# Side-chain swaps in a minibinder against an alpha/beta hydrolase

The target was an alpha/beta hydrolase fold family protein from Burkholderiales.

Target sequence: MDISSNPSNQIATAPSARRAPPSEHLLTLLRAGLRISQIMPPDWATRVAARLFCTPIPSKLASRHFSPPAGVRIESLPFEQASLTLYHWPAAENAPQLLMTHGWGGWGLQLVTLAEALGAAGWAVVLIDQPAHGRSAAWRSTLPQFARALNYAAARLGRVQAVVGHSMGGAAACIAAANGLALRKLILISAPISMIQVTHEYATTFGLREKLRASMVSYLEGREGMVFERMDAIHTAPRINASTLVVHDREDAIVPYSAAQTLIENLPDAQLLETSGLGHRRVLKDPGVIHAVMQFLGPAS

Starting binder sequence: MSWKDAKKNPKKFYKEFMKEFTSIFKDNPDDDDLQEEFIDKFMPKSADPEYRRDFRKIVDTLRKSKEAFDLFRAIMADL

In silico complex, binder last:
Amino acid sequence: MDISSNPSNQIATAPSARRAPPSEHLLTLLRAGLRISQIMPPDWATRVAARLFCTPIPSKLASRHFSPPAGVRIESLPFEQASLTLYHWPAAENAPQLLMTHGWGGWGLQLVTLAEALGAAGWAVVLIDQPAHGRSAAWRSTLPQFARALNYAAARLGRVQAVVGHSMGGAAACIAAANGLALRKLILISAPISMIQVTHEYATTFGLREKLRASMVSYLEGREGMVFERMDAIHTAPRINASTLVVHDREDAIVPYSAAQTLIENLPDAQLLETSGLGHRRVLKDPGVIHAVMQFLGPAS
Amino acid sequence: MSWKDAKKNPKKFYKEFMKEFTSIFKDNPDDDDLQEEFIDKFMPKSADPEYRRDFRKIVDTLRKSKEAFDLFRAIMADL
């Protein structure tokens, strides 16, 4: 999760007095709660762990302070037991549409720098706040729900030709494209490839014992419709027909660079843009990355 | 309702915790003495010191942050 990635925070805002960021207080609370839960009955502990795993943090709390640039139209759509918030950049009447999604715990406006550049190039750019993220309703979501949200938004928009997905949003875009979302171009930025690995990283972050992690996975597969192995890139990527650009920084501490190598090995039609020194999130704002994405997409037809 | 009851019926413990927490700290969010009385009631001094420290961190965070309180309720509701 990245509450420090707001591009305007270093220029437009100067917090005069700040204690630990809100995410550190919340992390302390949640770690303490999970440690206590692990000595409760196992079914209770499993449900608590599963609820937290599906609760994006700090998304709603961090995103409240950001507004779209002038001229961007905000649209709210009902979706399942949640909502989707779409941010529409101004565009010519029949401009091709480009849909962009953030990752877990993020929000759509994290992608604003790229959206501005692509909108200026003539794309009808749309950013999405996924369920339970940003301005979208609900408290919990899942990777399959992210993928369903992309399909729903694309169907409502009608002219989506390309998708940009950051981090978990990239994994969702892969699932959608593998399961029938027709795209000409797909751009995956810092995308993870294994949900099982994500559960191990979650367990490390929150101090789950392995038995509880495994019980949580089984619970989620049975109740939330998550089939973890089937969501992995080795199963989705071979079925993606879109021309794909994979962007990944060699020094990404959140998603290892080997994820990009696996994607390239399994995508039928892919190019790799390797960066260094940018990490998991600065790639979204890097002028070189933005230029490469624009070159890959070509002129808006 | 105390820690020993939590292991037998965590749902009931959670409900009593939230009911009393809200009752006490709605009008007294900054009262450290009431916090210690609350902690002693639900997690007595005889409890494992590590879990008591965790419990104190939870109560302190929930008392001082509406955002943390709302998130905690969202996670724990209807378990």

All structures and all effects of sequence changes were predicted by computation rather than measured.

## 1. Ala6Tyr, Lys57Thr, Glu67Asp and Ile75Glu

In the starting design, the first baseline, binder Ala6, Lys57 and Glu67 touched target Met40, Thr28 and Leu61, respectively, and Ile75 made a backbone hydrogen bond to target Arg51. The four swaps left a far weaker predicted binder. Glu75 formed salt bridges with target Arg51 and Arg140, but other binder residues lost contacts with target Leu29, Ala32 and Trp139. Lost packing may have outweighed the new charge pairs, although no single swap could be blamed.

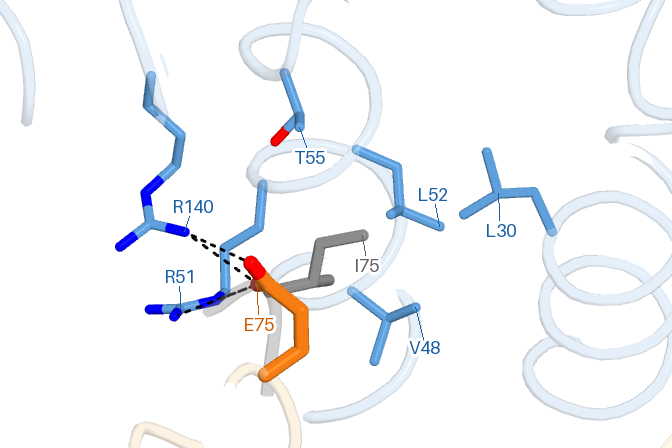
Ile75Glu, with the old side chain gray, the new one orange and target residues, including Arg51 and Arg140, blue. In every panel, a dashed line is a polar contact in that particular model; only those that persist from model to model count as bonds in the text.

## 2. Pro10Leu, Ala74Tyr, Ile75Val and Met76Trp

Binder Pro10 lay against target Pro41 and Trp44, while Ala74, Ile75 and Met76 together engaged target Trp44, Val48, Arg51, Trp139 and Arg140. The combined change seemed to hurt predicted binding severely. The binder could no longer be placed reliably, so crowding by the larger side chains remained a conjecture.

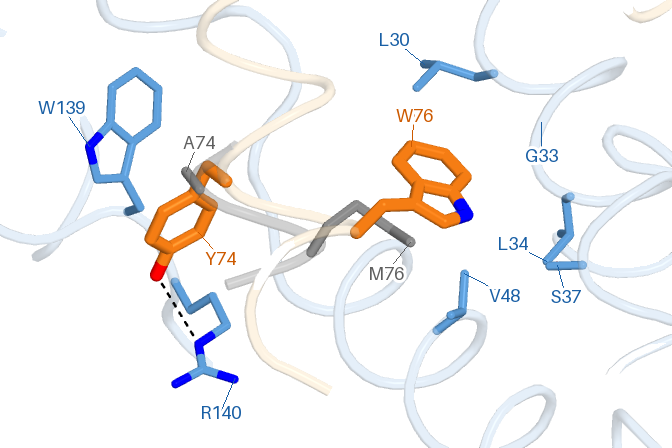
Met76Trp and Ala74Tyr with target residues including Val48, Trp139 and Arg140.

## 3. Asp78Phe

Asp78, in the binder's tail, only grazed target Arg51. In short, Asp78Phe was expected to bind much worse. No dependable binding arrangement emerged, but an aromatic ring may have suited this arginine-rich neighbourhood less than a carboxylate did.

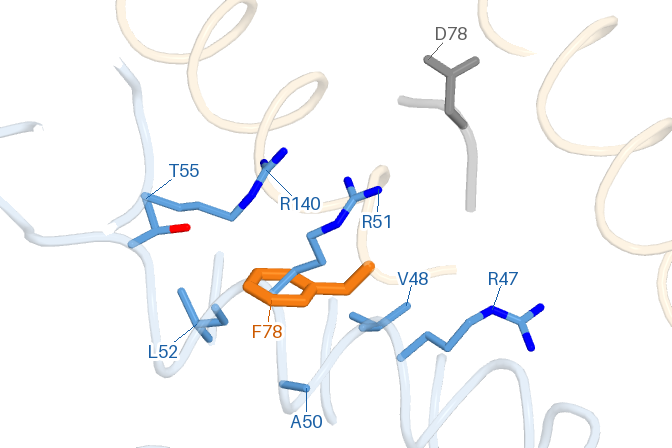
Asp78Phe laid onto the earlier design's pose, near target Arg47, Arg51 and Arg140.

## 4. Phe55Tyr

Phe55, in the binder's fourth helix, rested on target Ile36. Once tyrosine was in place, the binder was predicted to hold the target more loosely. The contact with Ile36 became marginal, perhaps because the ring shifted to accommodate its polar hydroxyl group.

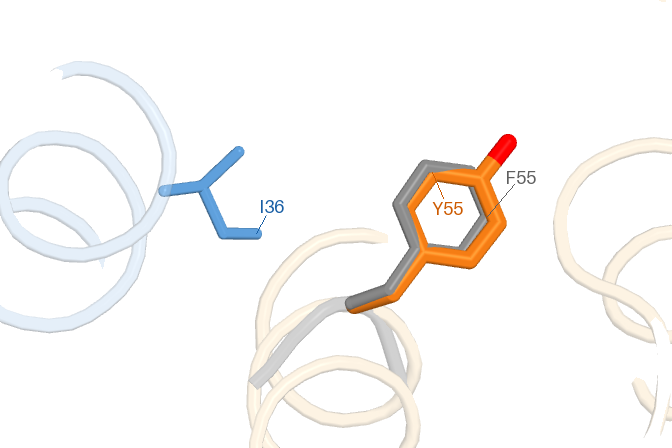
Phe55Tyr beside target Ile36.

## 5. Ala6Val

Ala6, in the binder's first helix, sat against target Met40. Predicted binding after Ala6Val was reduced. Valine kept the same partner, so the contacts did not explain the decline; its branched side chain may have been less suited to the helix or the available space.

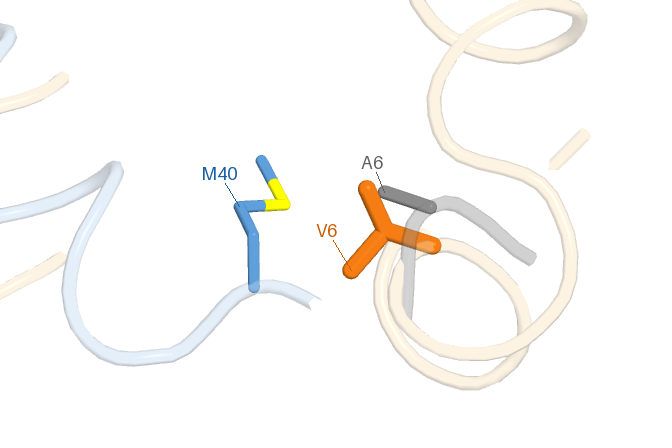
Ala6Val beside target Met40.

## 6. Glu67Leu

Glu67, in the binder's fifth helix, leaned on target Leu61. When leucine was introduced, the computed verdict for binding was impairment. Leu67 kept that contact and reached target Trp139, while binder Leu79 lost target Val48. An acidic group near target Arg64 was possibly worth more than added hydrophobic surface.

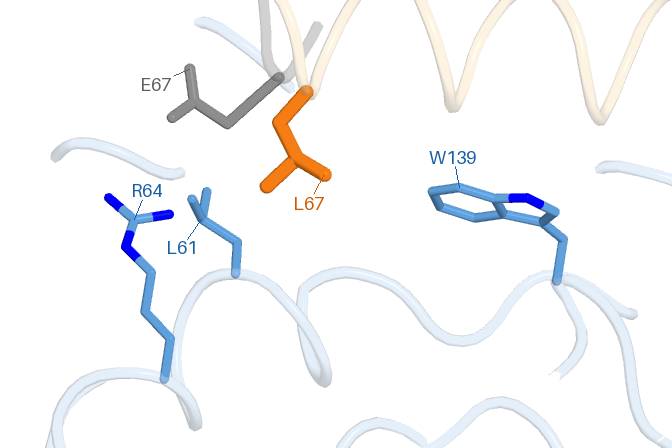
Glu67Leu with target Leu61, Arg64 and Trp139.

## 7. Thr61Ile

Thr61, in the binder's fourth helix, touched target Leu29. Thr61Ile left a stronger predicted binder, which became the baseline. Ile61 covered target Thr28 as well as Leu29. Exchanging a hydroxyl for an ethyl group preserved the branched shape and probably gave a fuller nonpolar fit against the target helix.

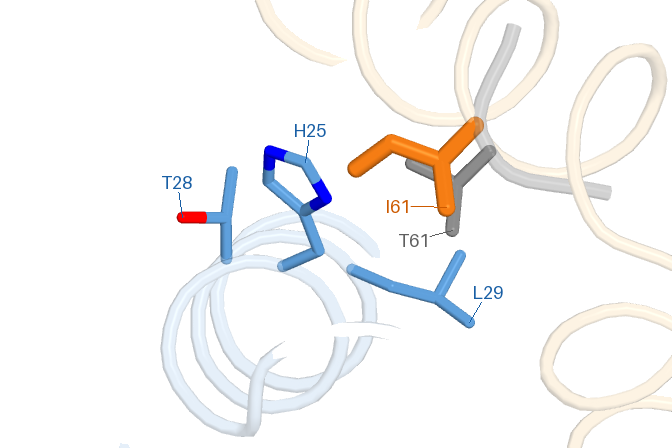
Thr61Ile with target His25, Thr28 and Leu29.

## 8. Leu79Asp

The binder's terminal Leu79 nestled among target Trp44, Arg47, Val48 and Arg51, with a backbone hydrogen bond to Arg47. The change seemed to do little to predicted binding and was not kept. Asp79 instead formed a salt bridge with target Arg140, while binder Asp78 met target Trp44 and binder Ile75 met target Leu52. This rearrangement may have offset the lost leucine contacts.

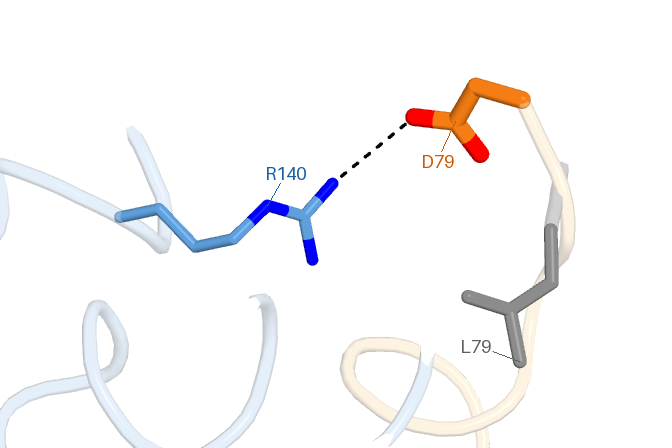
Leu79Asp and target Arg140, with the old binder laid onto the new pose.

## 9. Lys7Asp, Pro10Gln, Asp54Ile and Ala77Ser

Binder Lys7 skirted target residues Ile39 to Pro41, and Pro10 met target Pro41 and Trp44. Binder Asp54 formed a salt bridge with target Arg35, and Ala77 a backbone hydrogen bond with target Arg51. The prediction, in brief, was much worse binding. The complex was too uncertain to interpret; removing the charge at position 54 was one plausible cause among several.

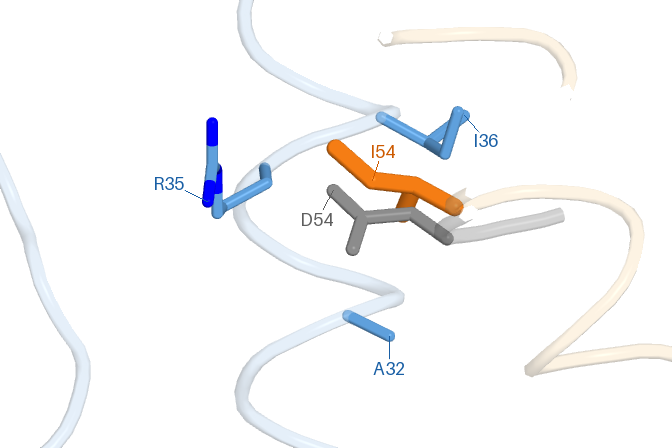
Asp54Ile with target Ala32, Arg35 and Ile36.

## 10. Ala68Phe

Ala68, in the binder's fifth helix, lightly brushed target Leu26 and Leu29. With phenylalanine installed, the binder was modelled as binding far more loosely. The ring engaged both leucines and target Pro21, but binder Phe72 lost target Leu29 and binder Met76 lost target Val48. The extra bulk may have wedged the rest of the helix away.

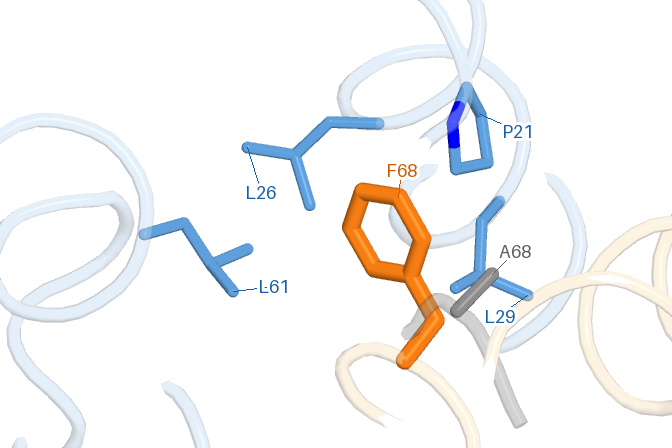
Ala68Phe with target Pro21, Leu26, Leu29 and Leu61.

## 11. Ala6Leu, Tyr51Asp, Glu67Ala and Met76Ile

Binder Ala6 touched target Met40, Tyr51 touched target Ile39, and Met76 touched target Trp44 and Val48. In this baseline, Glu67 formed a salt bridge with target Arg64. Computed binding after the four swaps was reduced. Asp51 still met Ile39, but Leu6 had no stable partner, Ala67 lacked the salt bridge, and Ile76 only skimmed target Arg51. Any of these losses could have contributed.

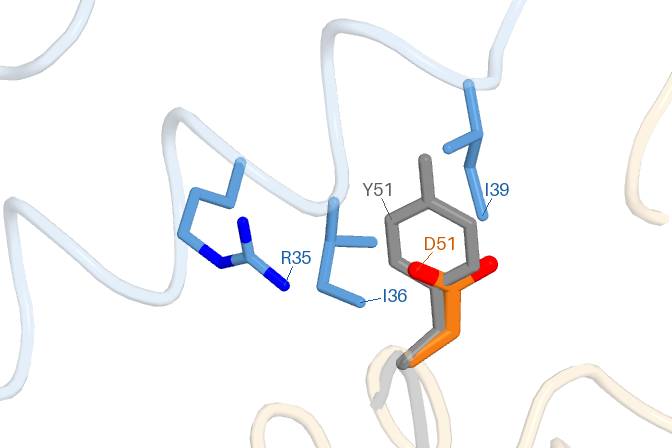
Tyr51Asp with target Arg35, Ile36 and Ile39.

## 12. Glu67Asp

This swap shortened binder Glu67, the partner of target Arg64, by one methylene group. When it was introduced alone, the predicted verdict for binding was improvement, and the variant became the baseline. Asp67 retained the salt bridge and also lay against target Leu61, suggesting that the shorter acid fitted more closely. In the first variant, the accompanying swaps had perhaps masked this benefit.

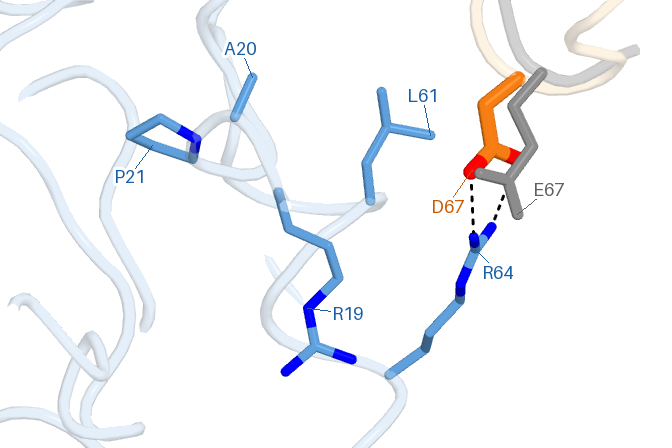
Glu67Asp with target residues including Leu61 and Arg64.

## 13. Tyr51Ala, Leu71Ile, Met76Leu and Ala77Asp

Binder Tyr51 contacted target Ile39, and Leu71 sat among target Leu26, Ile57 and Trp139. Binder Met76 met target Trp44 and Val48, beside the backbone hydrogen bond from Ala77 to target Arg51. Together the swaps left a stronger predicted binder, and all four entered the baseline.

Ile71 exchanged target Ile57 for target Leu61, Leu76 retained Val48, and Ala51 made only glancing contact. Asp77 kept the backbone bond and may have added attraction to the nearby target arginines, though the gain could not be assigned to one swap.

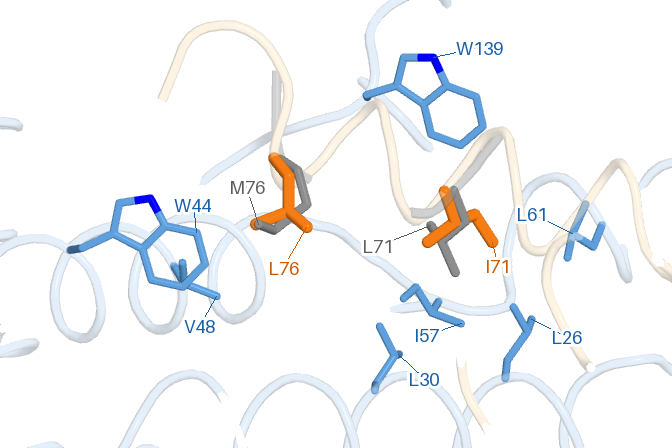
Leu71Ile and Met76Leu with target residues including Leu26, Val48, Leu61 and Trp139.

## 14. Lys4Glu

Lys4, in the binder's first helix, had no consistent target partner. Reversing its charge seemed to do essentially nothing to predicted binding, and the baseline stood. Glu4 likewise stayed clear of the target, which probably explained the tolerance, although binder Trp3 lost target Ile36 and binder Ala6 lost target Met40.

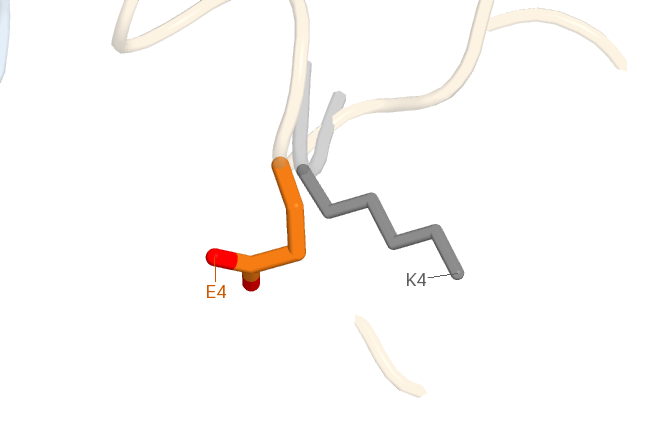
Lys4Glu, with no target residue close enough to be drawn.

## 15. Asp60Ser

Asp60 lay in the binder's fourth helix without lasting contact with the target. Put briefly, Asp60Ser was predicted to leave binding about the same, and it was not retained. Serine found no partner either, suggesting that this position lay outside the binding face.

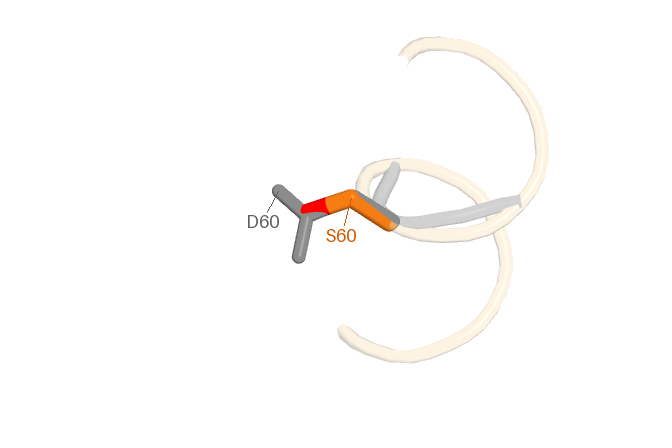
Asp60Ser, with no target residue within drawing distance.

## 16. Leu62Ala

Leu62, also in the binder's fourth helix, pressed against target Leu29. Once it was trimmed to alanine, the binder was expected to bind much as before, and the baseline was kept. Ala62 scarcely reached Leu29, and binder Phe55 and Ile75 lost target Ile36 and Thr55, respectively. Other binder residues around Leu29 may have covered it adequately.

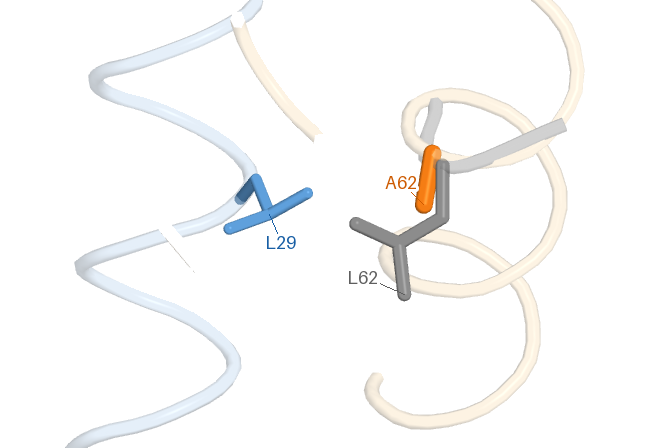
Leu62Ala beside target Leu29.

## 17. Glu37Lys

Glu37, in the binder's third helix, made no sustained contact with the target. Modelled binding after Glu37Lys was essentially unchanged, and the swap was set aside. Although binder Ala6 lost target Met40, Lys37 remained away from the interface, where its charge presumably mattered little.

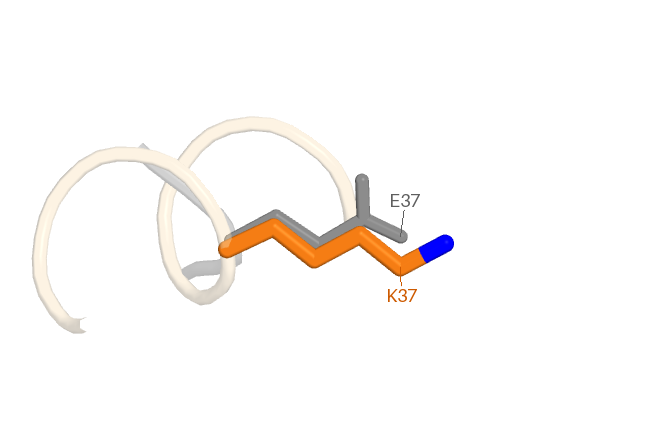
Glu37Lys, with no target residue near enough to appear.

## The final design and what the predictions favored

The best design was variant 13, whose predicted binding far exceeded that of the starting binder. It carried Tyr51Ala, Thr61Ile, Glu67Asp, Leu71Ile, Met76Leu and Ala77Asp, and its interface was modelled with confidence.

Final binder sequence: MSWKDAKKNPKKFYKEFMKEFTSIFKDNPDDDDLQEEFIDKFMPKSADPEARRDFRKIVDILRKSKDAFDIFRAILDDL

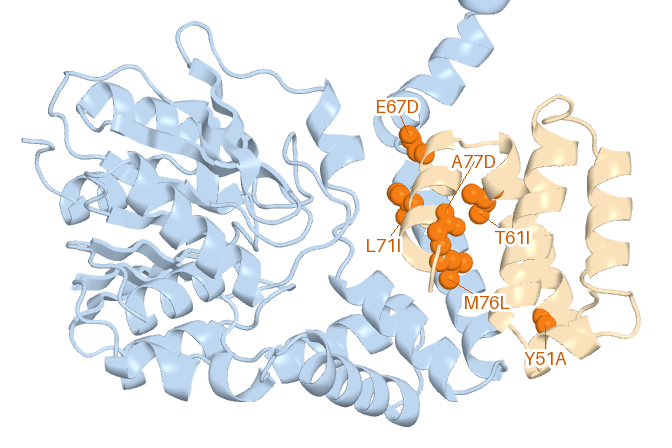
The final complex, with the target pale blue, the binder pale orange and side chains that differ from the start as orange spheres.

The predictions favored a closely fitted hydrophobic face. Binder Trp3, a small Ala6 and Pro10 covered the target from Ile36 to Trp44. Binder Phe55, Ile58, Ile61 and Phe72 lined the target helix around Leu29 and Ile36, with isoleucine preferred to threonine at 61. Aliphatic residues at binder positions 71, 74, 75 and 76 served the patch around target Val48, Leu52 and Trp139.

Polar contacts centred on the target's arginines. Binder Asp54 paired with Arg35, a short acid at 67 paired with Arg64, and the acidic tail made backbone hydrogen bonds to Arg47 and Arg51. Binder positions 4, 37, 60, 62 and 79 tolerated the one swap tried at each.

The predictions argued against enlarging binder Ala6 or Ala68, adding a hydroxyl to Phe55, or replacing the acids at 67 and 78 with hydrophobic residues. Added nonpolar bulk appeared useful only where it extended the packing without displacing existing contacts.